Researcher: The target is a plasmid stabilization system protein, with this sequence: MSFQVRWSAAARADLLRLHDFLLDRAQTVEDLGAADLAIAAVEHAVANQLSRTPFIFRRVGASLTTRELIIPHGTTGYVARYEILPEIVLILGVRHQREEDYH

The starting binder is a nanobody, numbered sequentially along its chain: EVQLLESGGGEVQPGGSLRLSCAASGFTFSIYAMHWYRQAPGKQREWVSTITYSGFTDYASSVKGRFTISRDNAKNTLYLQMSSLRAEDTAVYYCAKIRLSLSRGFFKPYWGQGTLVTVKP

A model of the two together, with the target as the first chain:
Amino acid sequence: MSFQVRWSAAARADLLRLHDFLLDRAQTVEDLGAADLAIAAVEHAVANQLSRTPFIFRRVGASLTTRELIIPHGTTGYVARYEILPEIVLILGVRHQREEDYH
Amino acid sequence: EVQLLESGGGEVQPGGSLRLSCAASGFTFSIYAMHWYRQAPGKQREWVSTITYSGFTDYASSVKGRFTISRDNAKNTLYLQMSSLRAEDTAVYYCAKIRLSLSRGFFKPYWGQGTLVTVKP
């Protein structure tokens, strides 16, 4: 079974925020490339893992259908929060692993 | 037994407003995300809006800025406030929830019976 992955407006804004953070801290051309690769890794993990088996990842709170995918990248990682809908996985937000909550 | 019952549909002129309600029973409403879908004649059912258990909302681009989803957990009721209605909003509107199956790759949507919204040309 396959789910269509849909990015909420908030989640797309999160991707831009995360990318901007990495660009603001970049000191070399390699850092610019690494920023692009980090965002691509988030997008690829979401597309690959959540389109097939969104129900196997951890719950958020009391809900059975609100879940988080942990996306390791380098020495740290990202977290995508999502909702499972009929035929759709809606990405609610993305944060860096060390952030306390979603923006 | 899960039950979802929509109401509030009707005929309205372009630019008008309607408020749809979905009365829910047979499950713990407050911990589930709830959704609105719609189906126009001859078309596939399409997603309209979602509200999560924590209150996060999102909308299809065709309705964003015109429709507002909300919920009242004390009354086990989901709402859709529709304004600036257009002819293309004519459809049967369904509320929905989902239960995940224990079987891999399965999920079971629950749908209401729907309420018809007609926006006259």

Where do they meet?

Modeller: The binder's CDR loops and framework cover target strands bearing Glu83, Leu85, Leu90 and Leu92, along with the loops around Ser63 and Pro86. CDR3 also reaches the target's Phe3 and Phe55. All structures and outcomes here are computed predictions, with no binding measurements behind them.

Researcher: Does Y53L with Y59D give the target a stronger partner than the starting design?

Modeller: No, a much weaker one is predicted. In CDR2, Tyr53 hydrogen-bonds to the backbone of target Val60 and rests against Ser63, while binder Tyr59 has no consistent contact. The mutant cannot be placed reliably. Leucine cannot make that hydrogen bond, which may matter, but either substitution could be responsible.

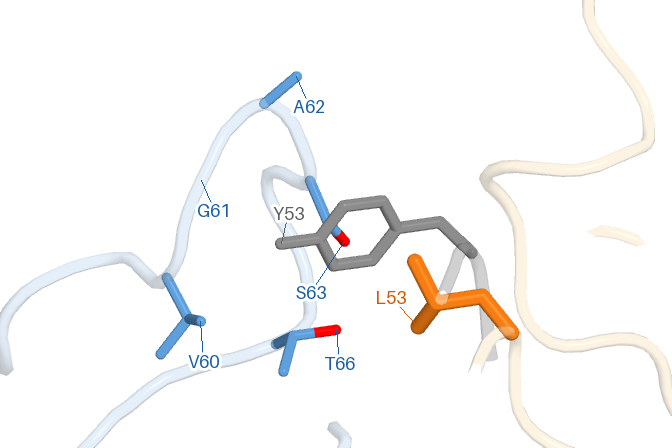
Y53L near target Val60 and Ser63, with the old side chain gray, the new one orange and target residues blue. In every panel, a dashed line is a polar contact in that particular model; some don't hold up in repeat predictions, and the text doesn't count them.

Researcher: Is binding lower or higher after L100I with F106Y?

Modeller: Higher, in the prediction, so this becomes the parent sequence. In CDR3, Leu100 touches target Phe55, whereas Ile100 lies against target Leu64 and Thr65, and binder Phe107 picks up Phe55. Position 106 has no lasting contact with either side chain. The loop may fit better, though the two substitutions' effects cannot be separated.

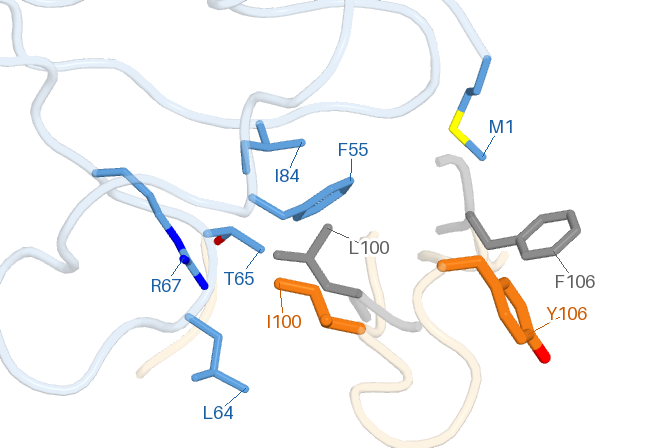
L100I and F106Y, with target Phe55, Leu64 and Thr65.

Researcher: Is the H35F and T50V mutant affinity-enhancing, affinity-reducing or neutral?

Modeller: Strongly affinity-reducing, as modelled. His35 in CDR1 meets target Leu85 and Pro86, and Thr50 in CDR2 meets target Leu90. With both replaced, no dependable complex emerges. Making these positions more hydrophobic together apparently does not suit the site, despite its leucines.

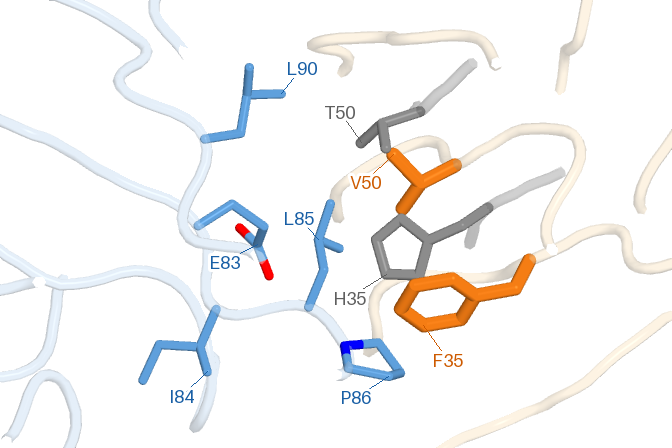
H35F and T50V, with target Leu85, Pro86 and Leu90.

Researcher: How would you categorise T52V?

Modeller: Affinity-reducing, by prediction. In CDR2, valine touches target Glu83 and Leu92 just as threonine does, though binder His35 loses target Pro86. The two side chains are similar in shape, so threonine's hydroxyl may be a better neighbour for the charged glutamate.

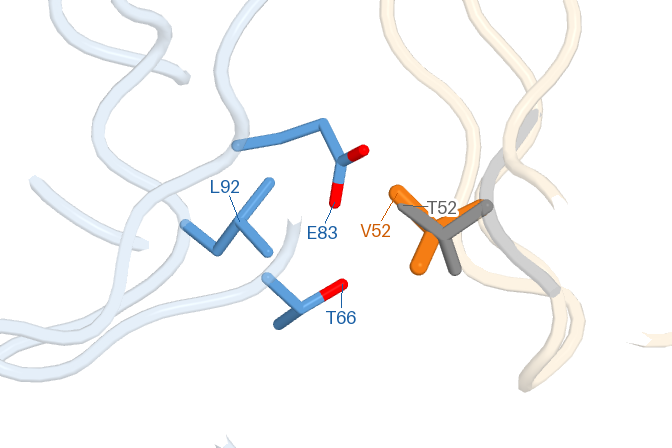
T52V beside target Glu83 and Leu92.

Researcher: How do you rate A33V as a modification?

Modeller: Most likely very harmful to predicted binding. Ala33 in CDR1 sits against target Glu83, and the valine mutant has no convincing placement. I infer that there is too little room for two extra methyl groups.

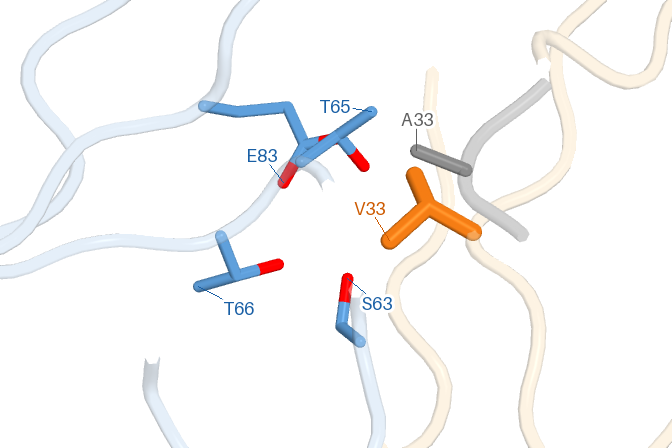
A33V with target Thr65, Thr66 and Glu83.

Researcher: Is F107L bad news for binding?

Modeller: No, the prediction is neither good nor bad. Phe107 in CDR3 contacts target Met1, Phe3 and Phe55; leucine keeps both phenylalanines and trades Met1 for Ile84. The aromatic ring seems dispensable, but without a gain the parent sequence stays as it is.

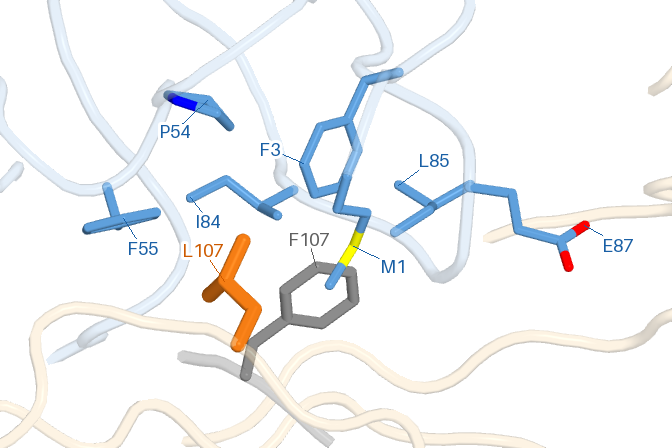
F107L among target Met1, Phe3, Phe55 and Ile84.

Researcher: Does K97Y make a stronger partner than the parent sequence?

Modeller: Yes, a stronger one is predicted, and the substitution is kept. Both lysine and tyrosine at this CDR3 position only graze target Pro86. Nearby, binder Tyr32 gains target Thr65, while binder Ile98 shifts from Thr65 to target Ile84. The direct contact does not explain the gain, which may come from repositioned neighbours.

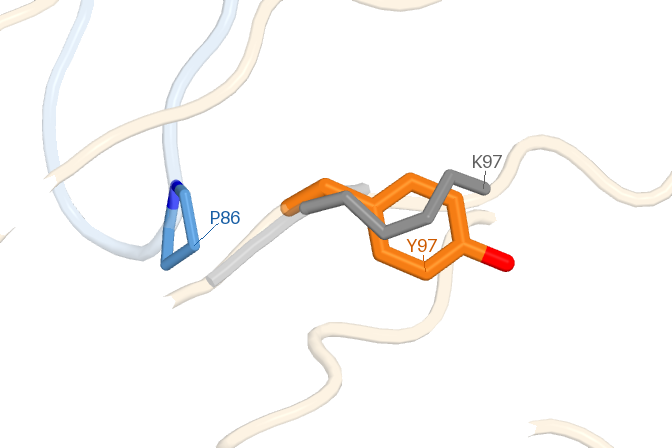
K97Y near target Pro86.

Researcher: Is binding lower or higher after D58E with I98P?

Modeller: Much lower, as computed. In CDR2, Glu58 keeps aspartate's contact with target Ser8 and adds Leu90. In CDR3, Ile98 spans target Phe3, Ile84, Leu85 and Pro86, whereas proline reaches only Thr65 and Pro86. Binder Tyr37, Thr52 and Ile100 also lose target Ile88, Glu83 and Phe55, respectively. Proline may remove hydrophobic packing and distort the loop, although D58E could share the blame.

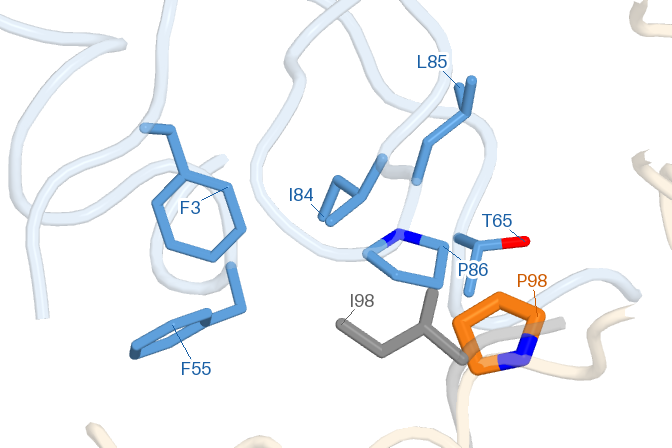
I98P with target Phe3, Ile84, Leu85 and Pro86.

Researcher: How would you classify the T52R mutant?

Modeller: Affinity-reducing, according to the model. Arginine retains the contacts with target Glu83 and Leu92 but brings its positive charge close to target Arg81. Binder Tyr32, Ala33 and Thr50 lose target Thr65, Glu83 and Leu90, respectively, although binder Asp58 gains Leu90. Repulsion and bulk plausibly outweigh any attraction to the glutamate.

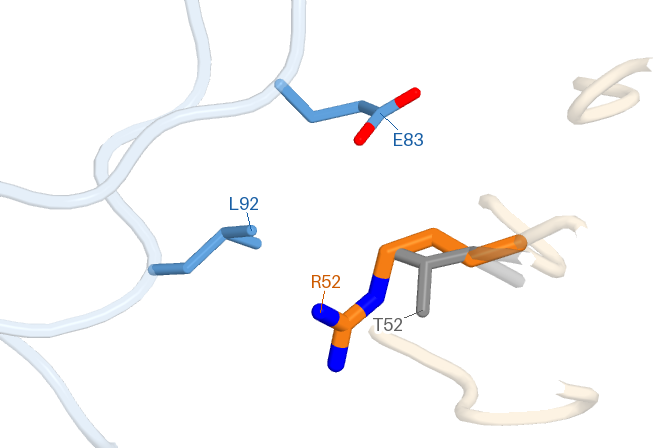
T52R beside target Glu83 and Leu92.

Researcher: Which category does F107T fall into?

Modeller: It is predicted to be affinity-enhancing, and it joins the parent sequence. Threonine keeps target Phe3 and Phe55 and gives up Met1. A smaller, more polar residue may suit this part of CDR3, given that leucine makes no difference, but the contacts alone do not explain the improvement.

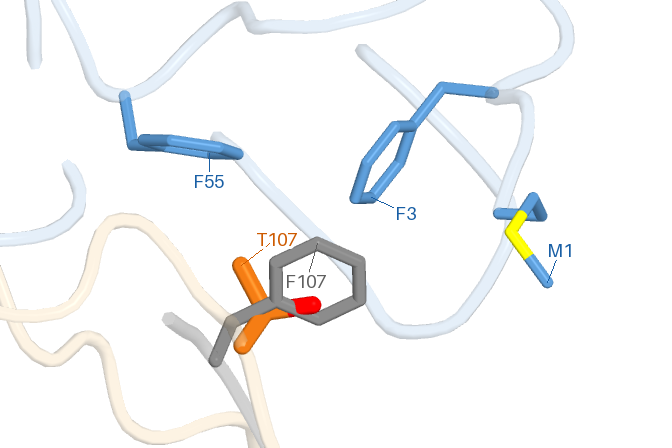
F107T with target Met1, Phe3 and Phe55.

Researcher: How does P109A rate?

Modeller: Most likely neutral for modelled binding, so it is not carried forward. Proline and alanine both lie against target Pro86, which suggests that this CDR3 contact does not depend on the binder's rigid ring.

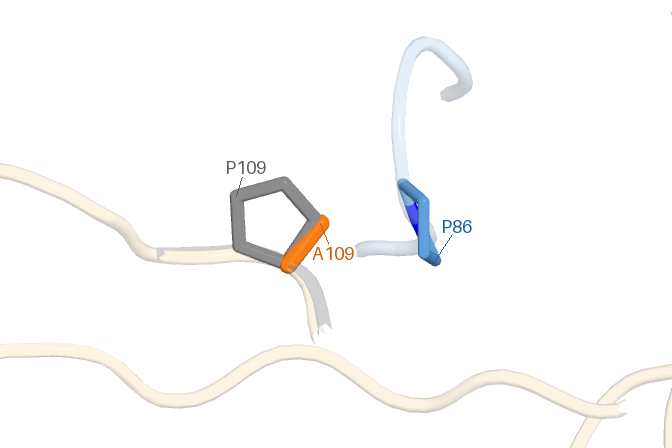
P109A next to target Pro86.

Researcher: Is T52Y bad news for the binder?

Modeller: Yes, very bad news for predicted binding. Threonine fits against target Glu83 and Leu92, but with tyrosine the binder finds no trustworthy docking arrangement. The ring is probably too large for the space.

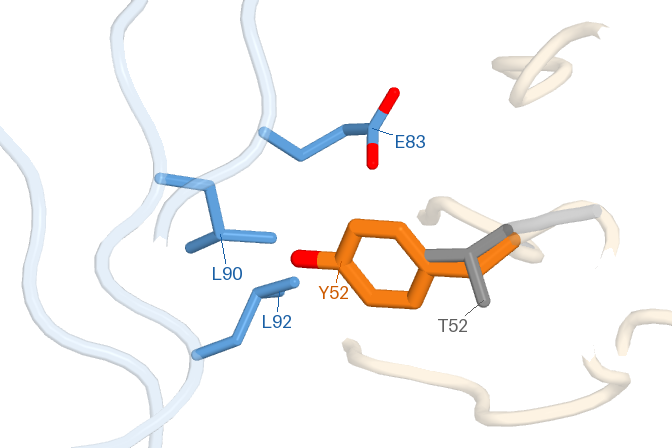
T52Y laid onto the earlier design's pose, with target Glu83, Leu90 and Leu92.

Researcher: Does L102S give the target a stronger partner?

Modeller: Yes, a stronger one is expected, and it becomes the parent sequence. Leu102 in CDR3 only brushes target Phe55 and Arg67. Serine hydrogen-bonds to both the Phe55 backbone and Arg67. Its small hydroxyl appears to satisfy polar groups that leucine's side chain cannot use.

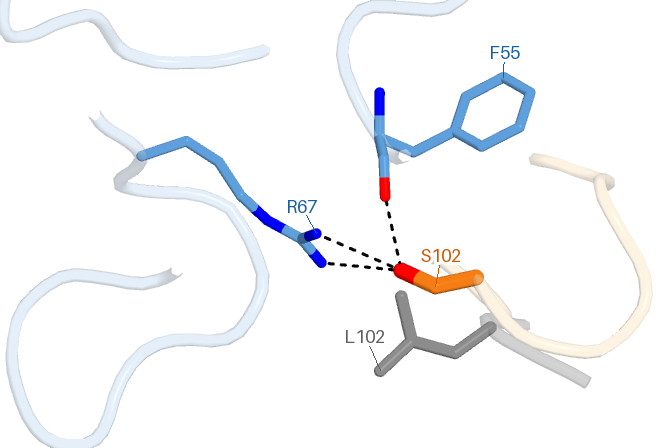
L102S with target Phe55 and Arg67.

Researcher: Is binding lower or higher with I31V and I100F?

Modeller: Far lower, in the prediction. In CDR1, the backbone of Ile31 hydrogen-bonds to target Ser63, which Val31 scarcely reaches. Binder Ile100 now nestles against target Phe55, Thr65 and Ile84, while phenylalanine meets Phe55 and Leu64. Binder Ser102 also loses its bond to the Phe55 backbone. The larger ring may displace CDR3, but neither substitution is tested alone.

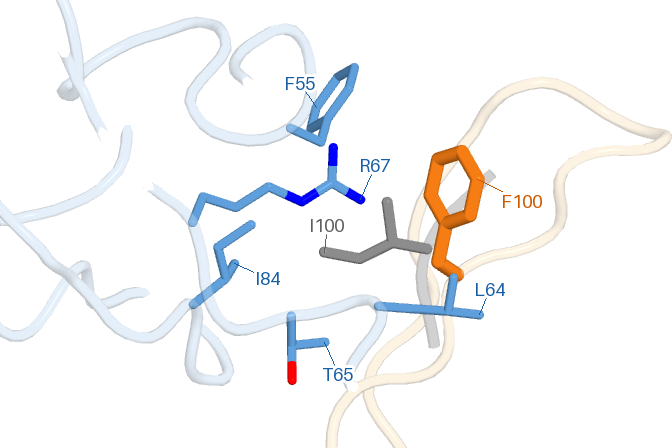
I100F among target Phe55, Leu64, Thr65 and Ile84.

Researcher: Would you class F56Y as enhancing, reducing or neutral?

Modeller: Affinity-reducing, as computed. Phe56 in CDR2 covers target Ser8, Ala10 and Leu92. Tyrosine hydrogen-bonds to Ser8 and keeps Leu92 but loses Ala10, and binder Thr52 parts from Leu92. The new bond apparently does not repay the lost packing.

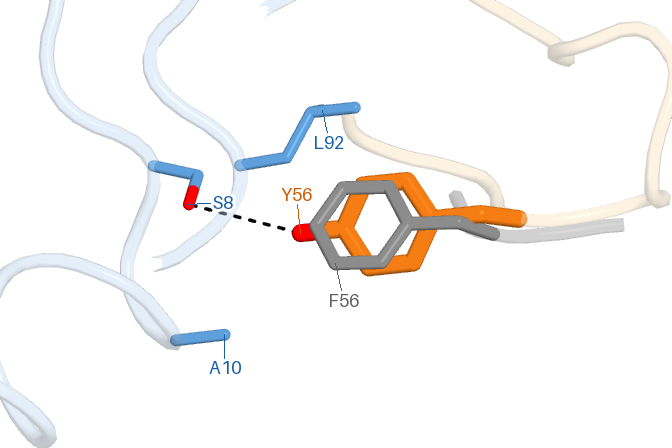
F56Y with target Ser8, Ala10 and Leu92.

Researcher: How would you categorise T52H?

Modeller: Strongly affinity-reducing, by prediction. Histidine makes only glancing contact with target Glu83 and Leu92, where threonine sits closely. Binder Ile31 loses its backbone bond to target Ser63, and binder Phe56 loses target Ser8. A ring here seems to disturb both CDR1 and CDR2.

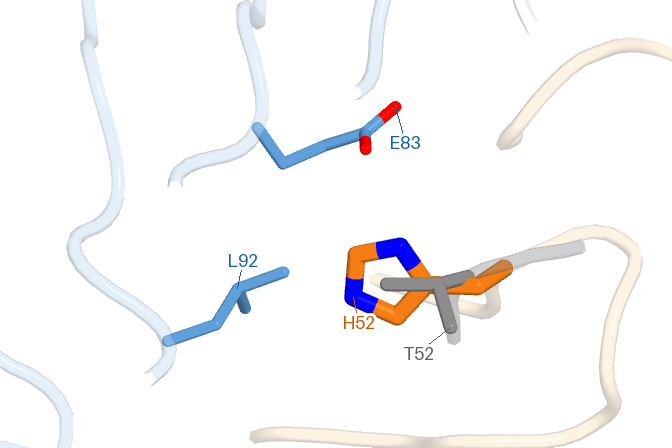
T52H beside target Glu83 and Leu92.

Researcher: How do you rate I100Q?

Modeller: Most likely very harmful to modelled binding. Glutamine hydrogen-bonds to target Arg67 and keeps Ile84, but gives up isoleucine's contacts with Phe55 and Thr65. Binder Ile31 gains target Leu64 while losing its bond to Ser63. Compact hydrophobic packing appears to be worth more here than a polar link.

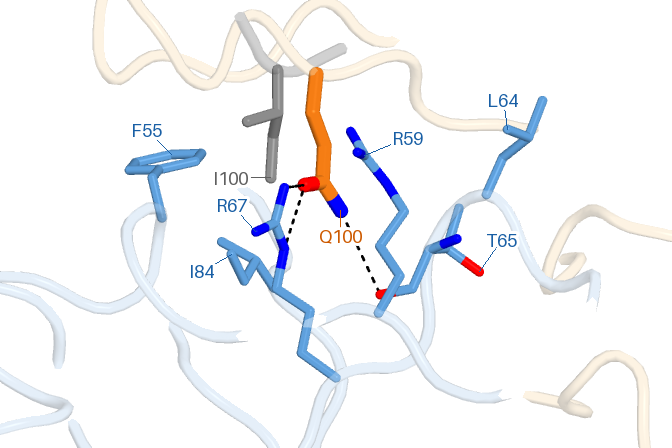
I100Q with target Phe55, Thr65, Arg67 and Ile84.

Researcher: Which design is best overall?

Modeller: The one carrying K97Y, L100I, L102S, F106Y and F107T. It is predicted to bind far better than the starting design, and its interface is modelled with confidence. Its sequence is: EVQLLESGGGEVQPGGSLRLSCAASGFTFSIYAMHWYRQAPGKQREWVSTITYSGFTDYASSVKGRFTISRDNAKNTLYLQMSSLRAEDTAVYYCAYIRISSSRGYTKPYWGQGTLVTVKP

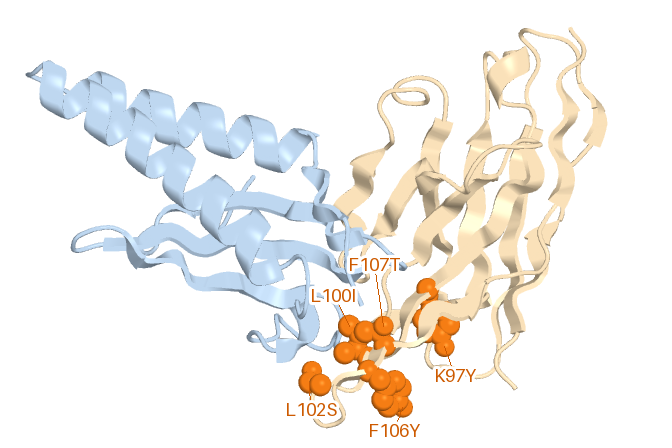
The whole final complex, with the target pale blue, the binder pale orange and side chains that differ from the start as orange spheres.

Researcher: What does this target want from a binder?

Modeller: The predictions favor branched hydrophobic residues in CDR3, with Ile98 against target Phe3 and Ile84 through Pro86, and Ile100 against target Phe55, Thr65 and Ile84. Around them, they favor serine at 102 for hydrogen bonds, threonine at 107, and tyrosine at 97, probably acting indirectly. Position 109 accepts alanine as well as proline.

Facing target Glu83 and Leu92, they favor the binder's small Ala33 and Thr52, with Phe56 alongside. Binder His35 and Thr50, and Ile31 and Tyr53 near target Ser63, look worth keeping, though that evidence comes from paired substitutions. The framework contributes untested contacts: Tyr37 and Trp111 on target Pro86, Trp47 across the strands, and a salt bridge from Arg45 to target Glu87.

The predictions argue against extra bulk at binder positions 33 and 52, removing the hydroxyl at 52, and probably proline at 98. Hydrogen bonds look useful where they replace a marginal contact, as at 102, and unfavorable where they cost established packing, as at 56 and 100.